# Substitutions in a minibinder against a YCII-related domain-containing protein

The target is a YCII-related domain-containing protein from Rhodobacterales.

Target sequence: MPVANVVMFEFETSADLENWAEWYKRDGPFPNNEISLFVKTGETSAFGIASYPTEEDRVSGGKLRDALVKGDVPFKIKEIIPFGGPVLVEFIDGVLFPKRVK

Starting binder sequence: SEEERAIERLRDITLDLMRAFMKRYKRVKRGEITAEEAIEEFEEVIEELREPLEKLLEKVPPDTAEKFRESFDEIAEVSLELLRRAS

Backbone model:
Amino acid sequence: MPVANVVMFEFETSADLENWAEWYKRDGPFPNNEISLFVKTGETSAFGIASYPTEEDRVSGGKLRDALVKGDVPFKIKEIIPFGGPVLVEFIDGVLFPKRVK
Amino acid sequence: SEEERAIERLRDITLDLMRAFMKRYKRVKRGEITAEEAIEEFEEVIEELREPLEKLLEKVPPDTAEKFRESFDEIAEVSLELLRRAS
Repeated sequence: MPVANVVMFEFETSADLENWAEWYKRDGPFPNNEISLFVKTGETSAFGIASYPTEEDRVSGGKLRDALVKGDVPFKIKEIIPFGGPVLVEFIDGVLFPKRVK
Repeated sequence: SEEERAIERLRDITLDLMRAFMKRYKRVKRGEITAEEAIEEFEEVIEELREPLEKLLEKVPPDTAEKFRESFDEIAEVSLELLRRAS
């Protein structure tokens, strides 16, 4: 069963949000990521959804994100709130994506 | 200011390290290089970045320097672990 990080971001400025998006487009995704979305939800707000095939991969992705932002990246972030959990349903282009049963 | 310019360069080093890892991880998964080759190349990147990192850390407050050093070291550590498991 795939698992995901769902991360709510609040950036200091809209430019910081756009800079994160450009960096992730250029150099992402994090290792073993299956699906990744970075959705702008406000002028300085976004959330990311990143699915992984295993919990170990999800944890590793979170560790890399946390290590990256610890050093004060060029994307000034006011707040990061991460959640994790299993992906119960995935449709890709209207087709139900196969799930790994636990 | 000199401090502000040093911080910008430290941020660039952090992103360069992450990029170097991500690129090699993808190559291993695509079968273009082995995990062992990727580790050797990535360790060389770590060593090449260490000297400019330490020089720049001298130009920022100690609290800031500690955060950047920890970020660099943690990225390196997690990256090497992931490369070892990628084969």

All structures and outcomes here are computed from models of the interface, not measured.

## The helix 3 salt bridge and the nonpolar face of helix 1

The first candidate combines M22N and E74T. Binder M22 rests on target P29 and F30, while binder E74 forms a salt bridge with target K70. When both substitutions enter the starting design, predicted binding declines. N22 hydrogen-bonds to the backbone of target D27, and T74 lies against target A67. Losing either the nonpolar packing or the charge pair could be responsible.

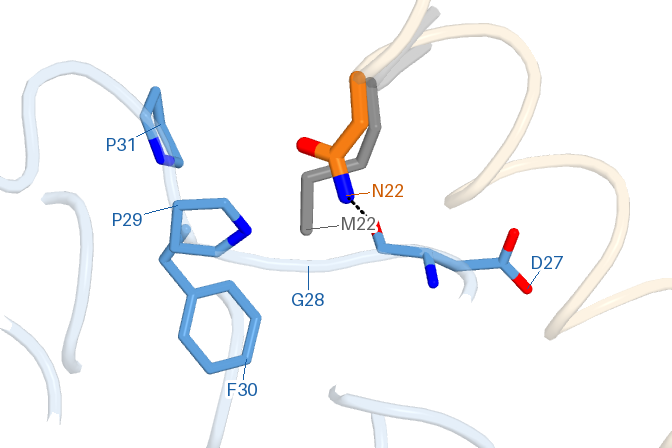
M22N beside target D27 through P31, with the old side chain gray, the new one orange and target residues blue. Here and below, any dashes link polar atoms that lie close in one sampled model; only those that persist from model to model count as bonds in the text.

The next candidate carries only E74T, replacing the binder glutamate paired with target K70. This sequence is predicted to bind more loosely than the start. Threonine again meets target A67, but a small neutral contact apparently cannot replace the salt bridge.

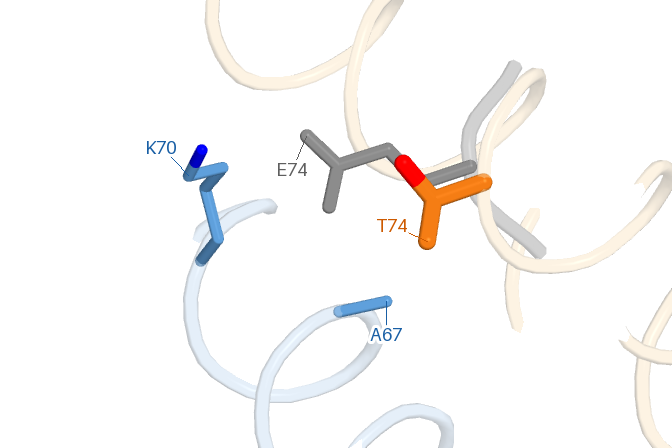
E74T with target A67 and K70.

E74T is then paired with M18L, in helix 1, where the binder methionine touches target F30, L64 and L68. What the pair does to modelled binding is weaken it greatly. Neither new residue can be placed reliably. The drop exceeds that of E74T alone, suggesting that branched leucine suits this surface less well than flexible methionine.

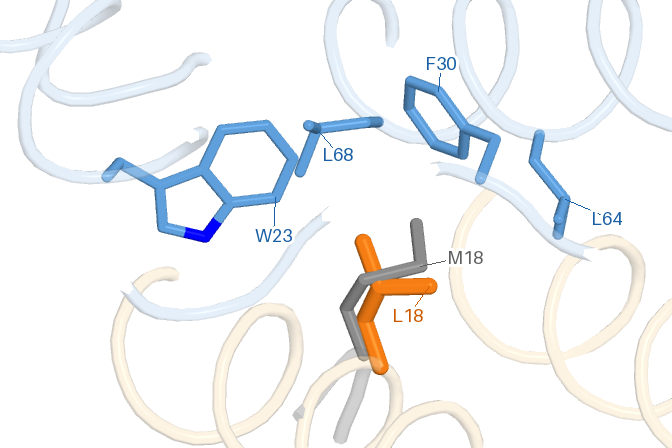
M18L with target W23, F30, L64 and L68.

Another candidate joins M18L with L15F, where binder L15 contacts target W23, P74 and F75. In the model, these substitutions make the binder less sticky toward the target. F15 keeps those partners and adds target L68 and V73. L18 touches target W23 and L68 but leaves F30 and L64, and binder R11 loses a hydrogen bond. The ring's wider reach probably fails to offset these losses.

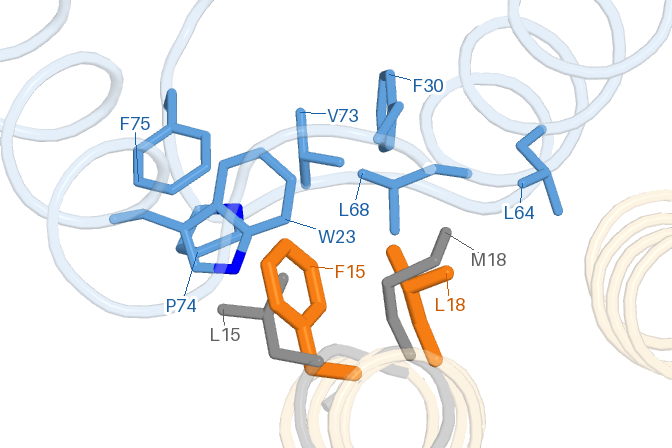
L15F and M18L with target W23, F30, L64, L68 and V73 through F75.

## Around target K70 and D72

K67R, at a binder lysine that only grazes target K70 and G71, is combined with E74T. Predicted affinity is compromised relative to the start. R67 lies along target K70 and T74 against target A67, so the missing salt bridge remains a likely cause.

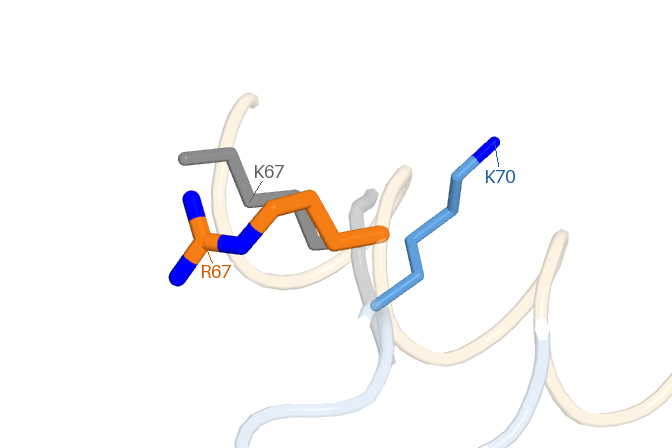
K67R with target K70.

K67R next accompanies R11M. Binder R11 lies across target D72, V73 and P74, holding D72 by a salt bridge and a backbone hydrogen bond, and sits near target K76. When these substitutions are introduced, predicted binding improves. M11 keeps the packing without placing a positive charge beside target K76, and R67 hydrogen-bonds to the backbone of target K70. Either effect may help, and both substitutions carry forward in the best design so far.

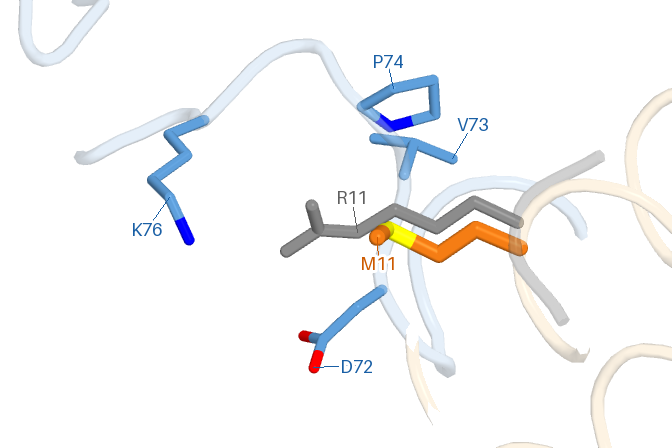
R11M with target D72, V73, P74 and K76.

## The target's P31 loop and the neighboring helix

K26L and L82G are tested together. Binder K26 hydrogen-bonds to the backbone of target D27 and G28, and binder L82 touches target P31 and S60. The resulting sequence is expected to bind more loosely than the best design so far. Neither replacement keeps a stable contact, plausibly because a leucine side chain cannot donate hydrogen bonds and glycine has no side chain to pack.

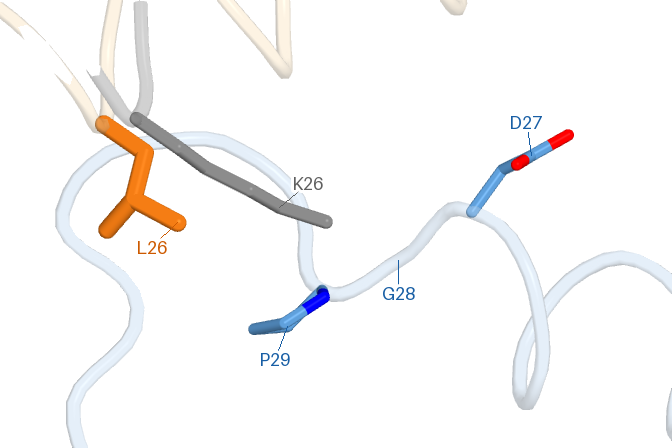
K26L with target D27, G28 and P29.

I75F enlarges a helix 3 residue that rests on target A67. Its computed effect is to weaken binding. The ring also reaches target L64 and L68, but binder M18 loses target L64 and binder L15 loses target F75. Although other contacts appear, the bulk seems to disturb existing packing.

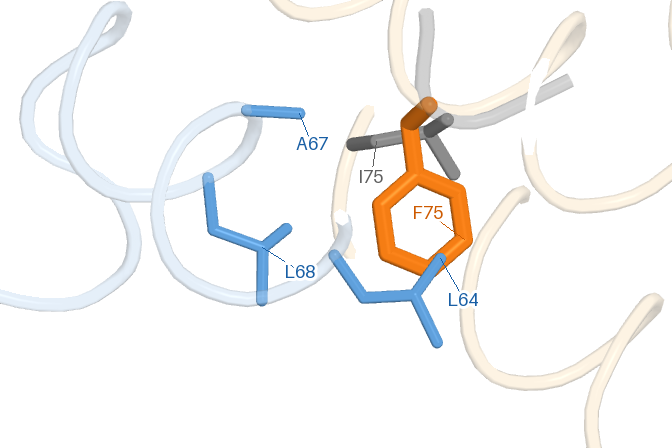
I75F with target L64, A67 and L68.

M22W and E74D replace the binder methionine now touching target D27 and F30 and the glutamate paired with target K70. The pair renders the modelled binder less sticky. W22 covers target F30 and P31, and D74 keeps the salt bridge. Amid other shifts, binder M11, L15 and K26 lose contacts, so tryptophan may displace helix 1, though the shorter acid could also contribute.

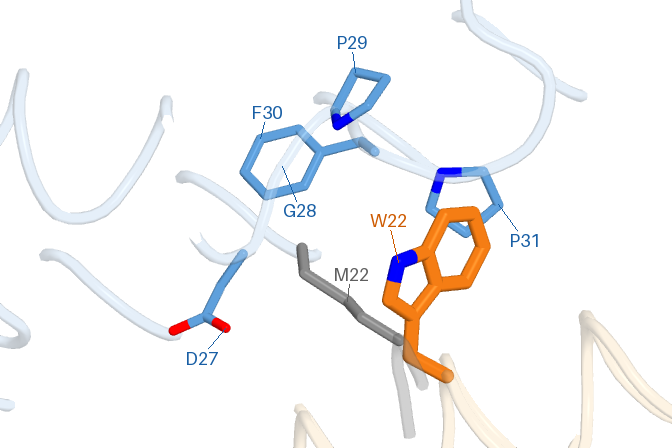
M22W with target D27 through P31.

The next candidate carries T14I and Y25N. Binder T14 only brushes target L68, while binder Y25 rests on target P31. Predicted affinity is essentially unaltered, and the pair is not retained. I14 remains marginal to the interface, and N25 makes only glancing contact with target P31 and N32, suggesting that the tyrosine ring is dispensable.

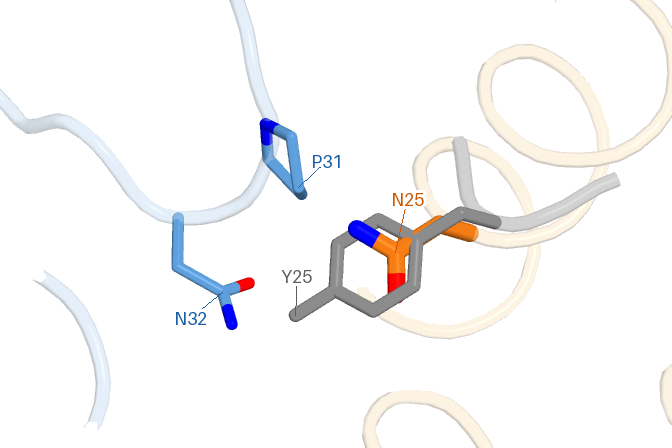
Y25N, introduced alongside T14I, with target P31 and N32.

Y25N is then tested alone, removing the ring from target P31. When it enters the best design so far, predicted binding improves, and the substitution carries forward. N25 still only skims target P31 and N32, and binder M22 and K26 lose contact with target D27, so the contacts do not explain the gain. By comparison, T14I appears to have cancelled this benefit.

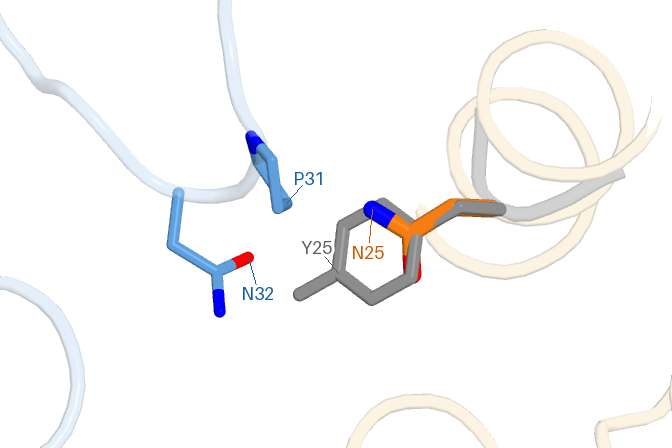
Y25N with target P31 and N32.

M22K and L82I alter the binder methionine on target F30 and the leucine on target P31 and S60. The sequence containing both is predicted to bind more loosely. K22 hydrogen-bonds to the backbone of target D27, G28 and P29, while I82 retains only target S60. Reduced nonpolar contact with the loop at these positions is a plausible cause.

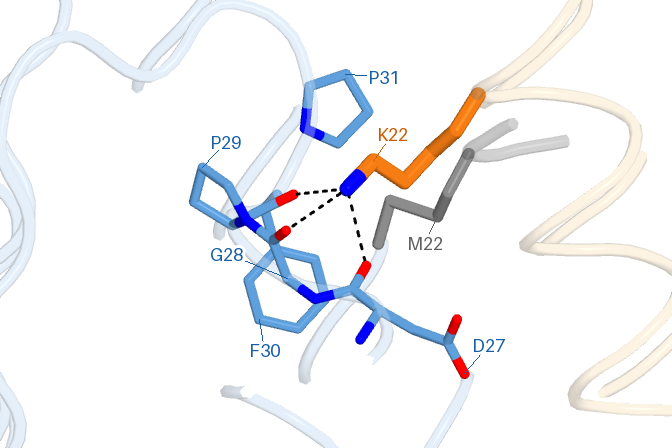
M22K, introduced alongside L82I, with target D27 through P31.

## The ends of helix 3

F68R and R85Y come together. Binder F68 lies on target G71 and D72, while binder R85 forms a salt bridge with target E56 and a hydrogen bond to target S60. What they do to computed binding is weaken it. R68 gains a salt bridge to target D72 as binder R67 loses its own, and Y85 finds no lasting partner. One charge pair thus seems merely relocated while another is lost, although neither substitution is isolated.

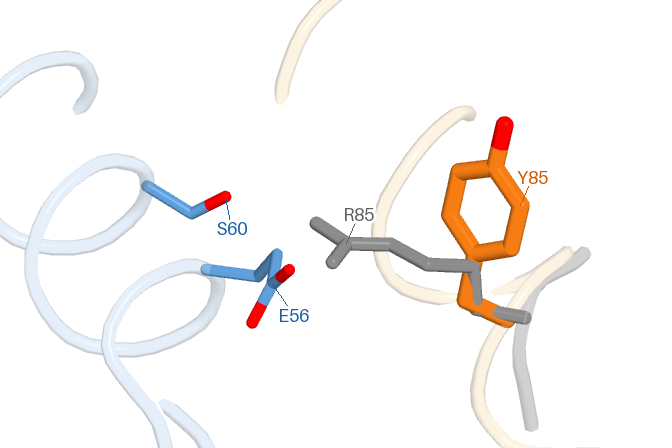
R85Y with target E56 and S60.

## Along helix 1

M22K alone replaces the binder methionine resting on target F30. It leaves the binder less sticky in the prediction. Lysine again bonds to the backbone of target D27, G28 and P29, while binder L15 loses target P74 and F75. As with asparagine, hydrogen bonds here appear a poor exchange for methionine's packing.

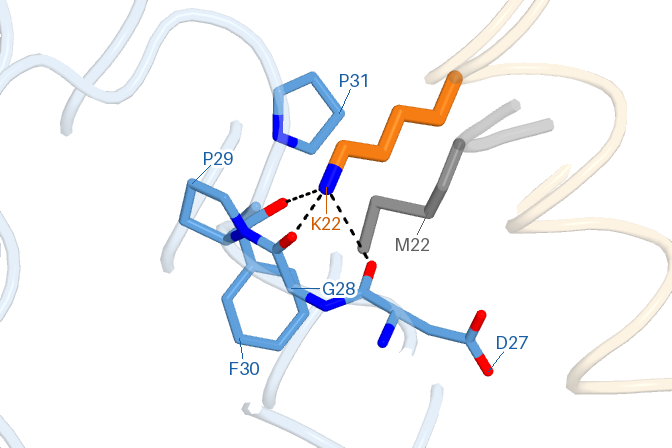
M22K with target D27 through P31.

E2I changes a binder residue with no consistent target contact, and F21L shrinks one touching target P31 and L64. Predicted affinity for the pair is improved, and both carry forward. I2 stays off the interface and L21 keeps the same partners, while binder M18 gains target F30, M22 gains target D27 and N25 gains target P31. Leucine may let the helix settle closer, but a contribution from E2I cannot be excluded.

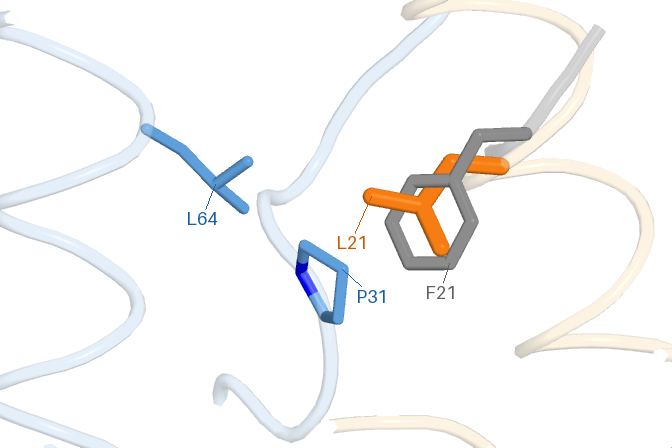
F21L with target P31 and L64.

E8R and L15P replace a binder glutamate that does not engage the target and the leucine on target W23, P74 and F75. When they enter the best design so far, predicted binding declines sharply. R8 remains unengaged, and P15 touches target L68 and V73 instead of leucine's partners. Proline probably both vacates that patch and distorts the helix, though its effect is not separated from E8R.

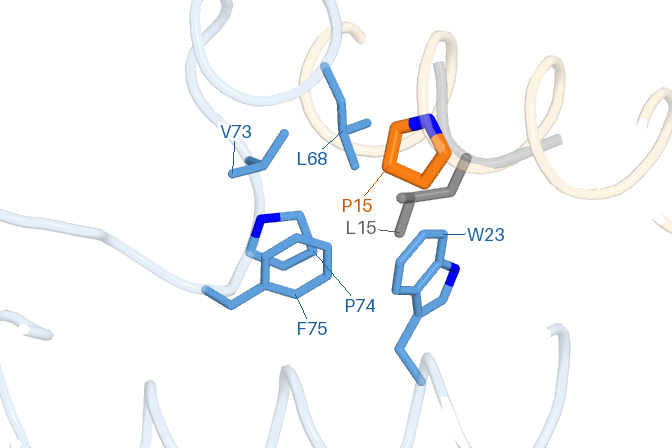
L15P with target W23, L68 and V73 through F75.

## The whole interface

The best design overall carries E2I, R11M, F21L, Y25N and K67R. It is predicted to bind far better than the start, with a confidently modelled interface.

Final binder sequence: SIEERAIERLMDITLDLMRALMKRNKRVKRGEITAEEAIEEFEEVIEELREPLEKLLEKVPPDTAERFRESFDEIAEVSLELLRRAS

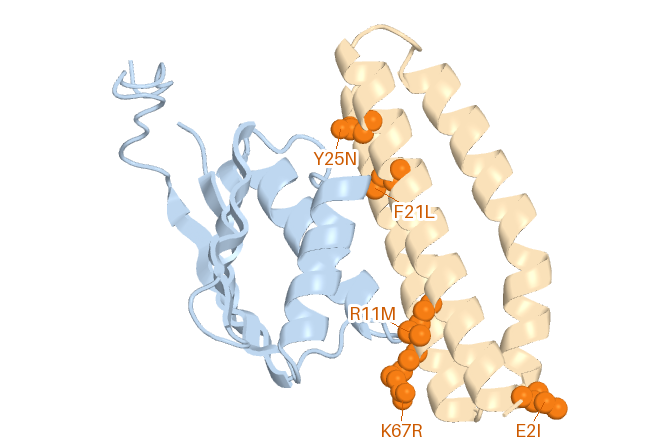
The final complex, with the target pale blue, the binder pale orange and side chains that differ from the start as orange spheres.

The predictions favor medium-sized nonpolar side chains at the center of the binder's face: L15 on target W23, P74 and F75, M18 on target F30 and L64, L21 on target P31 and L64, and M22 along the target's F30 loop. Binder I75, V78 and L82 extend this surface along the target helix from A67 to S60.

Around that center, they favor an acid at binder position 74 for target K70, and R85 for target E56 and D57. Binder R19 pairs with target D27, K26 bonds to the backbone of target G28, and the small polar N25 hydrogen-bonds to target N32 in the final model. Neutral M11 and R67 are favored together in the binder.

Changes to avoid, several tested only in pairs, are polar residues or tryptophan at binder position 22, leucine at 18, phenylalanine at 15 or 75, proline at 15, and removal of the contacts at 26, 74, 82 or 85. Added contacts do not reliably improve predicted binding when established ones are displaced.